# Shaping an antibody against a Solimonas SH3b domain-containing protein

The starting design is an antibody Fv that sits across several strands and a loop of its target, an SH3b domain-containing protein from Solimonas. All structures here, and all reported rises, falls and ties in affinity, are computed rather than measured.

Target: MKRILWAAVLAGLVLPAQARLPVMIVAPPVVAPPPALMPGPAKTRQATVLRARPQHQSTVEGPVPAGAGLKLQVRQSNRDGAWWYTEYQHYSGWVQESALSQ

Starting design: VH: EVQLLESGGGVVQPGGSLRLSCAASGFTISDSSMNWVRQAPGRGLEWVSAISEYAGITYYADSVKGRFTISRDNSKNTLYLQMNSLRAEDTAVYYCAKDEVVYEEYYSNLYIKYWGQGTLVTVSS VL: DIVMTQSPLSLPVTPGEPASISCRSSQSLVRLSGYNNLDWYLQKPGQSPQLLIYLASNRASGVPDRFSGSGSGTDFTLKISRVEAEDVGVYYCMQSRRHPHTFGQGTRLEIK

The predicted pose of the binder on its target:
Amino acid sequence: MKRILWAAVLAGLVLPAQARLPVMIVAPPVVAPPPALMPGPAKTRQATVLRARPQHQSTVEGPVPAGAGLKLQVRQSNRDGAWWYTEYQHYSGWVQESALSQ
Amino acid sequence: EVQLLESGGGVVQPGGSLRLSCAASGFTISDSSMNWVRQAPGRGLEWVSAISEYAGITYYADSVKGRFTISRDNSKNTLYLQMNSLRAEDTAVYYCAKDEVVYEEYYSNLYIKYWGQGTLVTVSS
Amino acid sequence: DIVMTQSPLSLPVTPGEPASISCRSSQSLVRLSGYNNLDWYLQKPGQSPQLLIYLASNRASGVPDRFSGSGSGTDFTLKISRVEAEDVGVYYCMQSRRHPHTFGQGTRLEIK
């Protein structure tokens, strides 16, 4: 919550000079993004759920057991992670990519 | 052999409550998606509620949401429908129904295959 | 909610003649698998509903081969190639593609 910001004003740079350094301060890790799964066949690694929206707090549409086969349609990525739209039994919804394998 | 036997129907006043039971045999009730479907006298079928296998996630038709509660007791292999705040339009034969699964490697589908005999609920003043 | 519309609602048939019942959904019922979540039930007089066809075109165990289902997406048909007296009752289509599951209004088949 504490904002780590150092606003510098141009003329009277008072300050937090760090507008220039935010990239350095965040030091973006030389993090290669993990390989995304592809649309198509996948299985769940563990029991999970399909959700109405690609968000941790959205309504659960239905359960999916571990080892269930799914066909992934559309991917969305947001602050809650990566999600895939799919179907299981008569449920449709978003499953977390972290619960899947190909 | 899959069998479903509903009970608990009867006559009740508007605003009253009733609990329906569905005794299941030939399968483990927690391993199946289960449904309640009703039919008002002389009318068509209306899906009322469902409970999923395992996690027991529940679903309701808008007409009963907030008044009815589906549940199961795995030790008795029995499905329940608790009906509160009953109204005249809730008068119907209530059927317990079991889904069957079609599995393919990366797909599964459900369809209602087994039905009980039904139990009559009459809501009348 | 997905609205299911059946036609006709009343179907008098001479024994031995074919019968056809239409079911239309307000939204597509097709799944990723290619299956359609559309099932057909028969309710004979005084009885519980019984499954005839599941997933649009699959005959349930014990259902005579004179019953067949077809269609995809939003338009589905149940056909009876030669109606018999025991086929009397009300036929319902039902979608299970989404909650709430919904039924058509029913088609009453009667022998003339």
């Amino acid at each position: 919550m504490k904002r780590i910001l150092w606003a510098a004003v141009l003329a009277g740079l008072v300050l937090p000079a760090q507008a220039r350094l935010p990239v350095m301060i965040v030091a973006p890790p030389v993090v290669a993004p993990p390989p995304a799964l592809m649309p198509g066949p996948a299985k769940t690694r563990q029991a999970t759920v399909l959700r109405a929206r690609p968000q941790h707090q959205s309504t659960v549409e239905g359960p999916v057991p571990a080892g269930a086969g799914l066909k992934l349609q559309v991917r969305q990525s947001n602050r809650d992670g990566a999600w895939w739209y799919t179907e299981y039994q008569h449920y449709s919804g978003w499953v977390q990519e972290s619960a899947l394998s190909q | 052999e899959v069998q479903l036997l509903e009970s608990g129907g009867g006559v009740v006043q508007p605003g009253g409550s009733l609990r329906l039971s569905c005794a299941a045999s030939g399968f483990t009730i927690s391993d199946s998606s289960m449904n309640w479907v009703r039919q008002a006298p002389g009318r068509g079928l209306e899906w009322v509620s469902a409970i999923s296998e395992y996690a027991g996630i529940t679903y309701y038709a808008d007409s009963v949401k907030g008044r009815f509660t589906i549940s199961r007791d795995n030790s008795k292999n029995t499905l329940y429908l608790q009906m509160n705040s009953l109204r005249a339009e809730d008068t119907a034969v209530y059927y317990c129904a079991k889904d069957e699964v079609v599995y393919e490697e990366y797909y599964s589908n459900l369809y209602i295959k087994y039905w009980g005999q039904g139990t009559l609920v009459t809501v009348s003043s | 909610d997905i609205v299911m519309t059946q036609s006709p609602l009343s179907l008098p048939v001479t024994p031995g003649e074919p019968a056809s019942i239409s079911c239309r959904s307000s939204q597509s019922l097709v799944r990723l698998s290619g299956y359609n979540n559309l099932d057909w039930y028969l309710q004979k007089p005084g009885q519980s509903p019984q499954l005839l066809i599941y997933l649009a075109s699959n005959r349930a165990s014990g259902v005579p081969d004179r019953f067949s289902g077809s269609g995809s997406g939003t338009d589905f048909t149940l056909k009876i190639s030669r109606v018999e007296a025991e086929d009397v009752g009300v036929y319902y289509c039902m979608q299970s593609r989404r909650h709430p599951h919904t039924f058509g209004q029913g088609t009453r088949l009667e022998i003339k």

Antibody residues are marked HC (heavy chain) or LC (light chain) and numbered sequentially along each chain. Unmarked residues belong to the target.

CDR-H2 covers the stretch from V60 to P63, while CDR-H3 reaches P41 to K43, G69, K71 and the Q89–H90 loop. CDR-L1 and CDR-L3 converge on E87, each offering an arginine. Every trial mutates the baseline, the best design so far.

## Trial 1

Q: What happens with LC R to E at position 31 and L to F at position 32?

A: Predicted affinity is lower, with no reliable pose. LC R31 forms a salt bridge with E87, and LC L32 lies against K71, Q73 and E87. Glutamate may be repelled by E87, though the mutations are not tested separately.

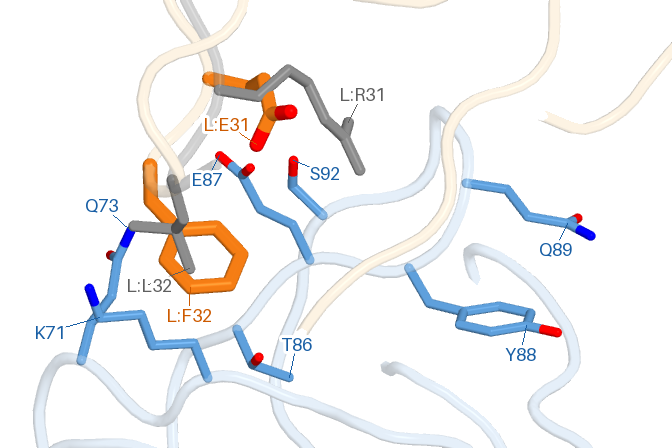
LC R31E and L32F are overlaid on the baseline pose near K71, Q73 and E87, with old side chains gray, new ones orange and target residues blue. Each close-up shows one of several predicted models, with close polar atoms joined by dashes; some don't hold up in repeat predictions, and the text doesn't count them.

## Trial 2

Q: How do HC S to R at position 33 and Y to D at position 107 fare?

A: They lower predicted affinity and leave the placement uncertain. HC S33 only grazes H90, so arginine may lack room. Aspartate could complement K71 in charge, but gives up the ring that rests against that lysine.

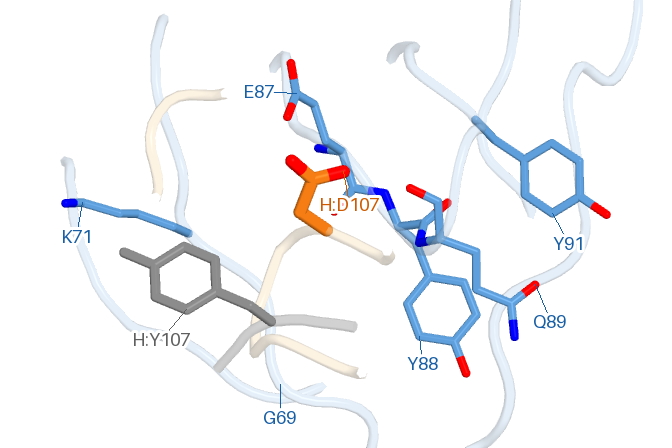
HC Y107D is overlaid on the baseline pose near G69 and K71.

## Trial 3

Q: What follows from HC Y to H at position 59, HC L to Q at position 110 and LC L to A at position 32?

A: Predicted affinity falls, and no clear pose emerges. HC Y59 touches Y91 and hydrogen-bonds to the E61 backbone, while HC L110 meets Q89 and H90. All three replacements are smaller or more polar, plausibly thinning the packing.

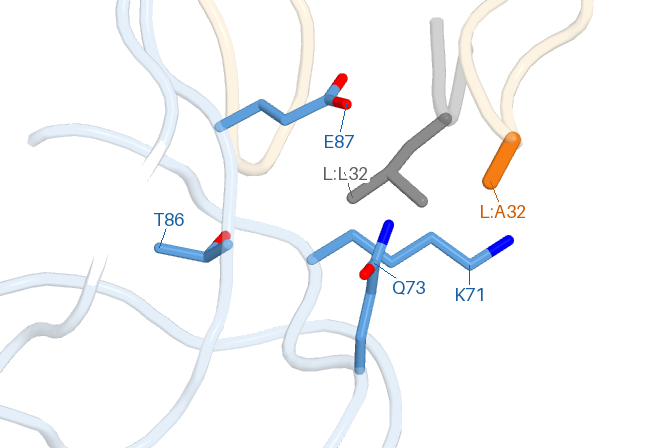
LC L32A is overlaid on the baseline pose beside K71, Q73 and E87.

## Trial 4

Q: What does HC A to E at position 55 do?

A: It gives lower predicted affinity and an unresolved pose. HC A55 rests on P63, and a charged group may be a poor neighbor for that nonpolar ring in this arrangement of CDR-H2.

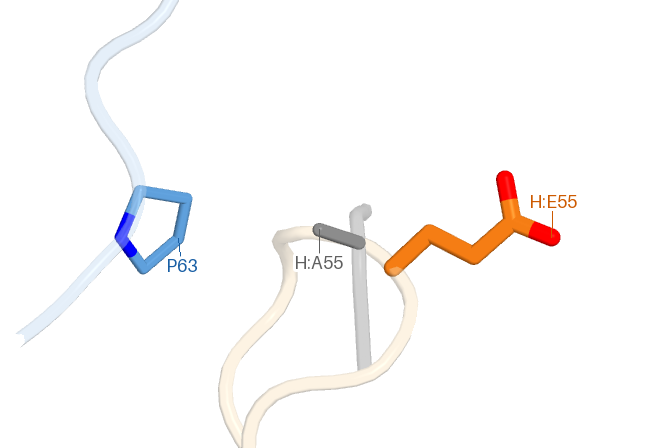
HC A55E is overlaid on the baseline pose next to P63.

## Trial 5

Q: What about HC I to K at position 57 and Y to T at position 59?

A: Predicted affinity is lower, without a dependable pose. HC I57 covers V60, G62 and P63, a largely nonpolar patch that may not suit lysine. Threonine is probably too short to reproduce HC Y59's bond to E61.

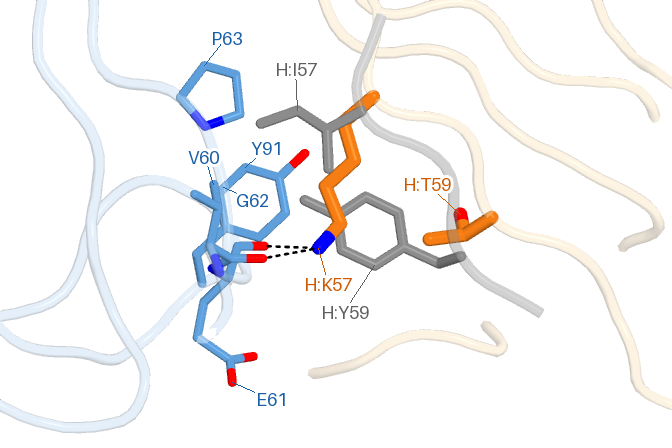
HC I57K and Y59T appear with V60, E61, P63 and Y91.

## Trial 6

Q: How does the design respond to HC Y to W at position 106 and L to Y at position 110?

A: Its predicted affinity drops, and its placement becomes unclear. HC Y106 lies over P41, A42, K43 and G69, and HC L110 against the Q89–H90 loop. Both side chains grow, so crowding is possible at either site.

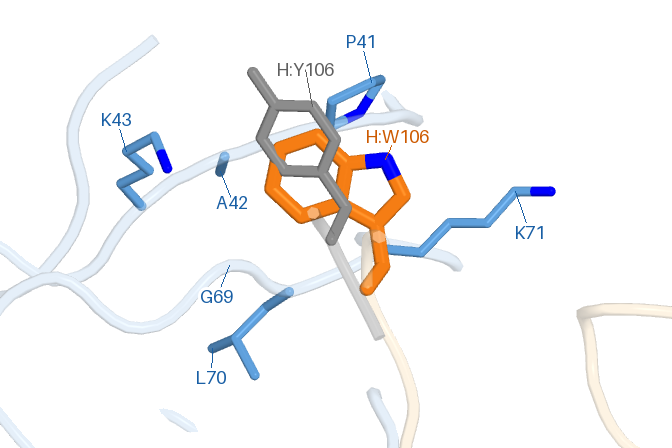
HC Y106W appears with P41, A42, K43 and G69.

## Trial 7

Q: What comes of HC S to G at position 52 and Y to N at position 59?

A: The result is lower predicted affinity, with no trustworthy pose. Glycine removes the side chain touching P63 and may loosen the loop, while asparagine lacks the ring that meets E61 and Y91.

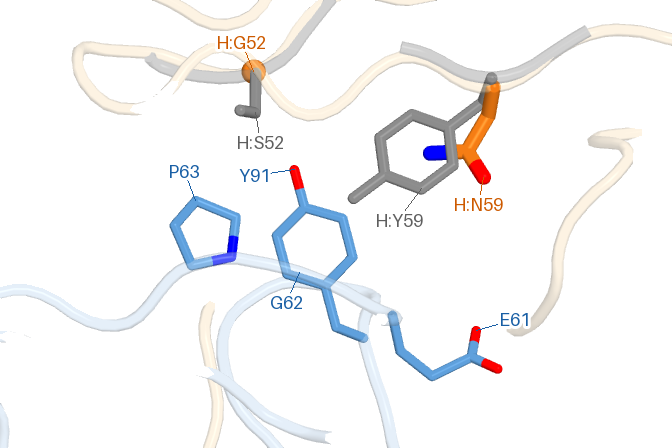
HC S52G and Y59N are overlaid on the baseline pose near E61, P63 and Y91.

## Trial 8

Q: What is the effect of HC Y to R at position 107, HC S to N at position 108 and LC S to D at position 96?

A: Predicted affinity declines, and the pose is undetermined. Arginine may be repelled by K71. Asparagine could also disturb HC S108's hydrogen bonds to the Q89 backbone, while LC S96 has only a glancing contact with H90 to lose.

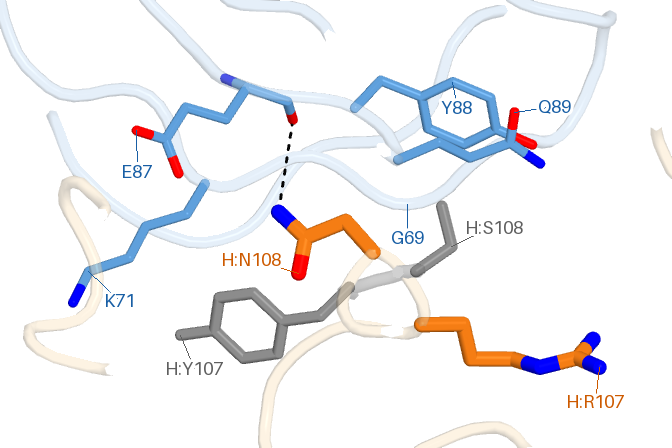
HC Y107R and S108N appear with K71, E87 and Q89.

## Trial 9

Q: How do HC S to A at position 33 and LC R to Q at position 98 compare with the baseline?

A: Predicted affinity is lower, and the complex cannot be modelled reliably. HC S33 merely brushes H90, as LC R98 does Y85 and S92. Such faint contacts do not explain the result.

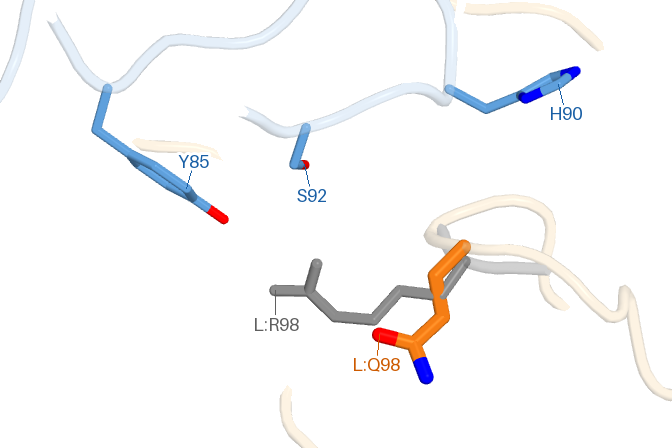
LC R98Q is overlaid on the baseline pose near Y85, H90 and S92.

## Trial 10

Q: What happens with HC I to Y at position 57?

A: Predicted affinity is higher, making this the baseline. Tyrosine keeps the contacts with V60 and P63 but not G62. Elsewhere, an HC S108 bond to Q89, the LC R97 bond to S92 and the LC H99 contact with Y91 disappear. Aromatic rings often sit well against proline, which may explain a gain that the lost contacts cannot.

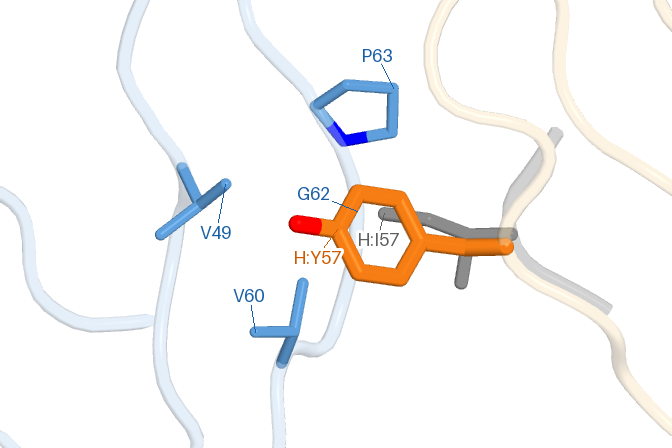
HC I57Y appears with V60, G62 and P63.

## Trial 11

Q: What do LC R to N at position 31 and L to R at position 32 do?

A: Predicted affinity is much lower, with no credible pose. Asparagine cannot keep the salt bridge to E87. Arginine replaces the leucine against Q73 and E87 with a positive charge near K71, possibly adding repulsion.

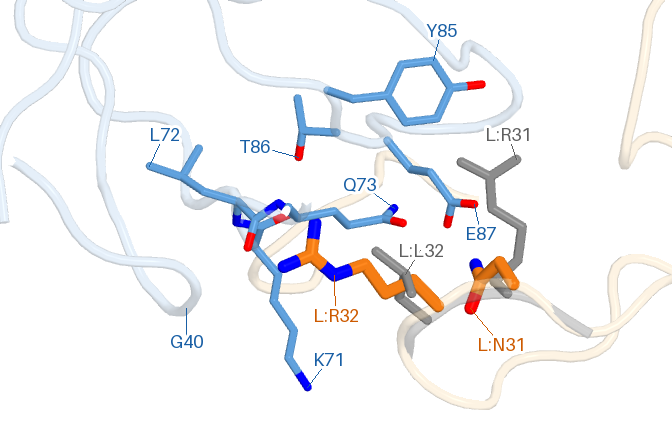
LC R31N and L32R are overlaid on the baseline pose near K71, Q73 and E87.

## Trial 12

Q: How do HC A to E at position 55 and Y to F at position 107 fare?

A: They raise predicted affinity, and both enter the baseline. HC position 55 now has no stable target contact as either residue, perhaps why glutamate is tolerated here, unlike in trial 4. HC F107 still leans on K71.

HC Y54 gains packing and a hydrogen bond with Y88, and HC Y106 a backbone bond with L70. Contacts with V60 and A42 and the bond to E61 lapse. Neither mutation can be credited alone.

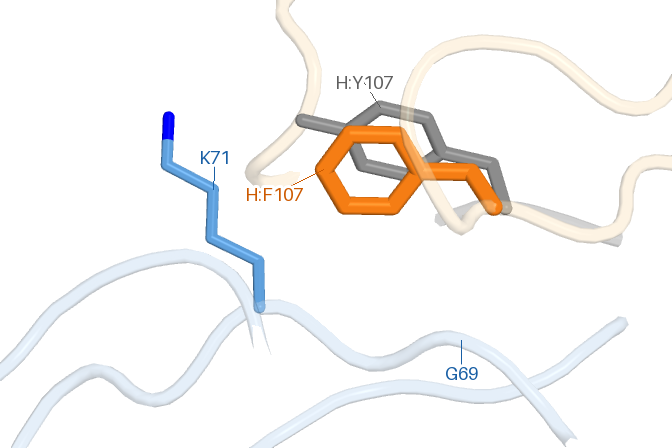
HC Y107F appears with G69 and K71.

## Trial 13

Q: What follows from HC Y to I at position 106, LC L to F at position 32 and LC R to K at position 97?

A: Predicted affinity is higher, and all three carry forward. HC I106 retains P41, K43 and G69 without the L70 bond. LC K97 loses arginine's salt bridge to E87, and HC Y54 leaves P63 and Y88, while the V60 contact and E61 bond return.

LC F32 spreads across K71, Q73, Y85, T86 and E87, keeping the backbone bond to E87 but not to K71. Its broader coverage may help, suggesting that glutamate was the difficulty in trial 1.

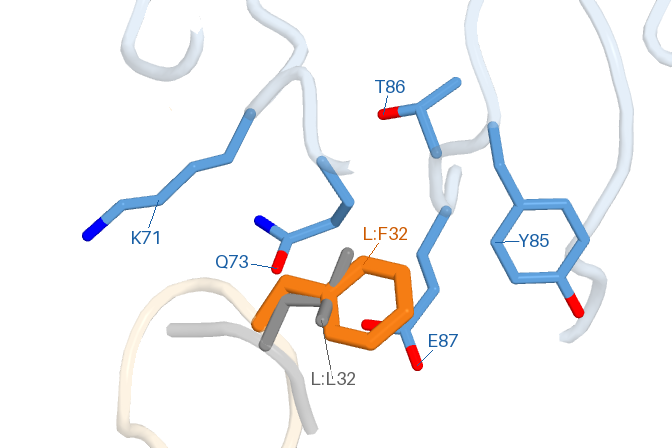
LC L32F appears with K71, Q73, Y85, T86 and E87.

## Trial 14

Q: What about HC Y to S at position 57, HC I to Y at position 106 and LC H to L at position 99?

A: Predicted affinity is far lower, and the pose is unsettled. Serine removes the ring covering V60 and P63, and leucine replaces the histidine touching H90. Earlier baselines accommodate HC Y106, so the other two mutations seem likelier causes.

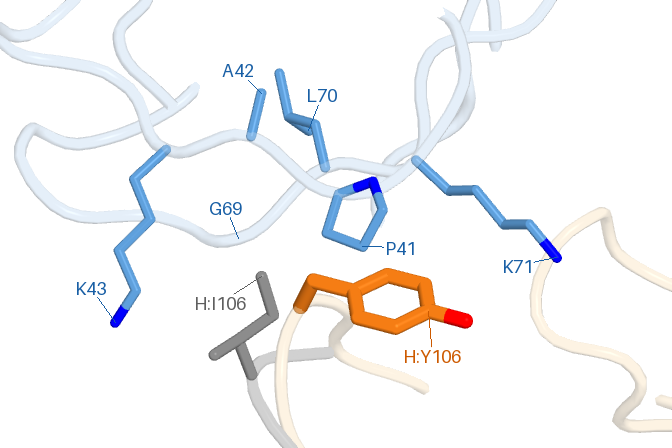
HC I106Y appears with P41, K43 and G69.

## Trial 15

Q: What comes of HC S to D at position 52 and LC F to W at position 32?

A: Predicted affinity falls sharply, without a convincing pose. Aspartate brings charge to where HC S52 skims P63. Tryptophan may be too large for the surface that LC F32 covers between K71 and Y85.

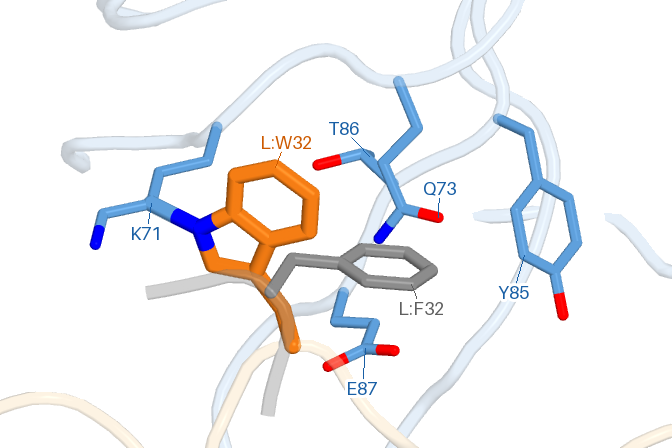
LC F32W appears with K71, Q73, Y85 and E87.

## Trial 16

Q: What is the effect of HC F to Y at position 107 and LC H to D at position 101?

A: Higher predicted affinity makes this the new baseline. The restored HC Y107 keeps G69, L70 and K71 but releases P41, and LC D101 only grazes H90, which histidine lay against. HC Y54 regains P63 and Y88, including the hydrogen bond. The V60 contact, the E61 bond and HC L110's contact with H90 are lost. These trades do not reveal which mutation helps.

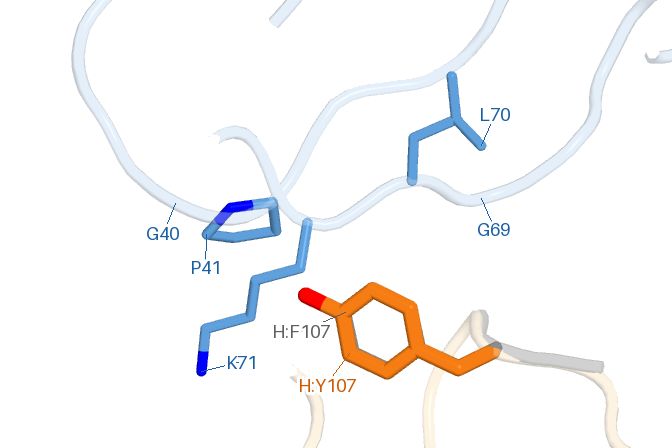
HC F107Y appears with P41, G69, L70 and K71.

## Trial 17

Q: How do HC Y to S at position 54 and LC R to M at position 31 fare?

A: Predicted affinity is about unchanged, so the baseline stays. Serine gives up P63, P65 and Y88. Methionine still touches E87 but loses the salt bridge and the bond to Q89, and HC E53's bond to Q89 also goes. Renewed contacts from HC S52, Y57 and Y59 to P63, V60 and E61 may compensate.

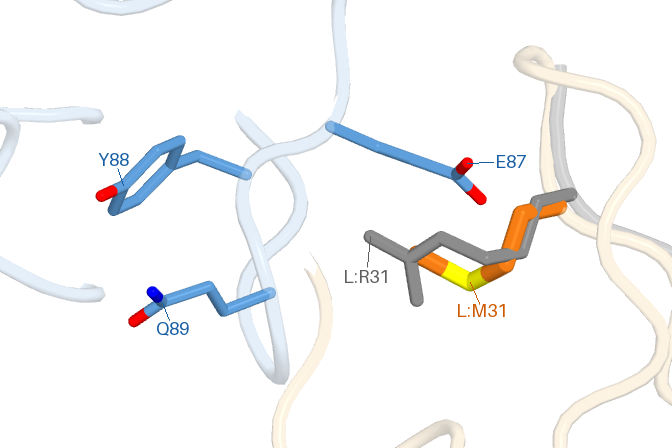
LC R31M appears with E87, Y88 and Q89.

## The resulting design

The best design comes from trial 16, with a confidently modelled interface and much higher predicted affinity than the start. It carries HC E55, Y57 and I106, and LC F32, K97 and D101.

Final design: VH: EVQLLESGGGVVQPGGSLRLSCAASGFTISDSSMNWVRQAPGRGLEWVSAISEYEGYTYYADSVKGRFTISRDNSKNTLYLQMNSLRAEDTAVYYCAKDEVVYEEIYSNLYIKYWGQGTLVTVSS VL: DIVMTQSPLSLPVTPGEPASISCRSSQSLVRFSGYNNLDWYLQKPGQSPQLLIYLASNRASGVPDRFSGSGSGTDFTLKISRVEAEDVGVYYCMQSKRHPDTFGQGTRLEIK

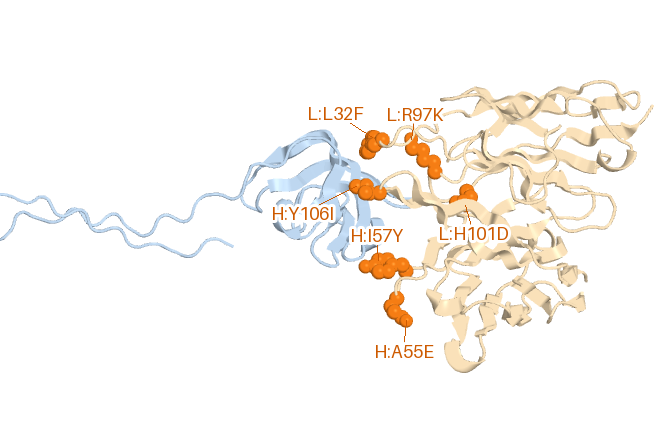
The final complex shows the target in pale blue, the binder in pale orange and side chains that differ from the start as orange spheres.

## What this target wants

The predictions favor an aromatic ring against P63, and tyrosine at HC position 57 is the only gain isolated to one mutation. They also favor phenylalanine at LC position 32 across K71, Q73 and Y85 to E87, tyrosine or phenylalanine at HC position 107 against K71, and isoleucine or tyrosine at HC position 106 over P41, K43 and G69.

Polar partners suit the E87 to S92 stretch. LC R31 and R98 both form salt bridges with E87 in the final model, HC E53 hydrogen-bonds to Q89, and LC S96 and H99 meet H90. LC R31 and HC Y54 can nevertheless be replaced together at little predicted cost.

The predictions disfavor charge at HC position 107, lysine or serine at HC position 57, smaller residues at HC position 59, glutamate or asparagine at LC position 31, and alanine, arginine or tryptophan at LC position 32. Each comes from combined mutations, so these cautions remain inferences.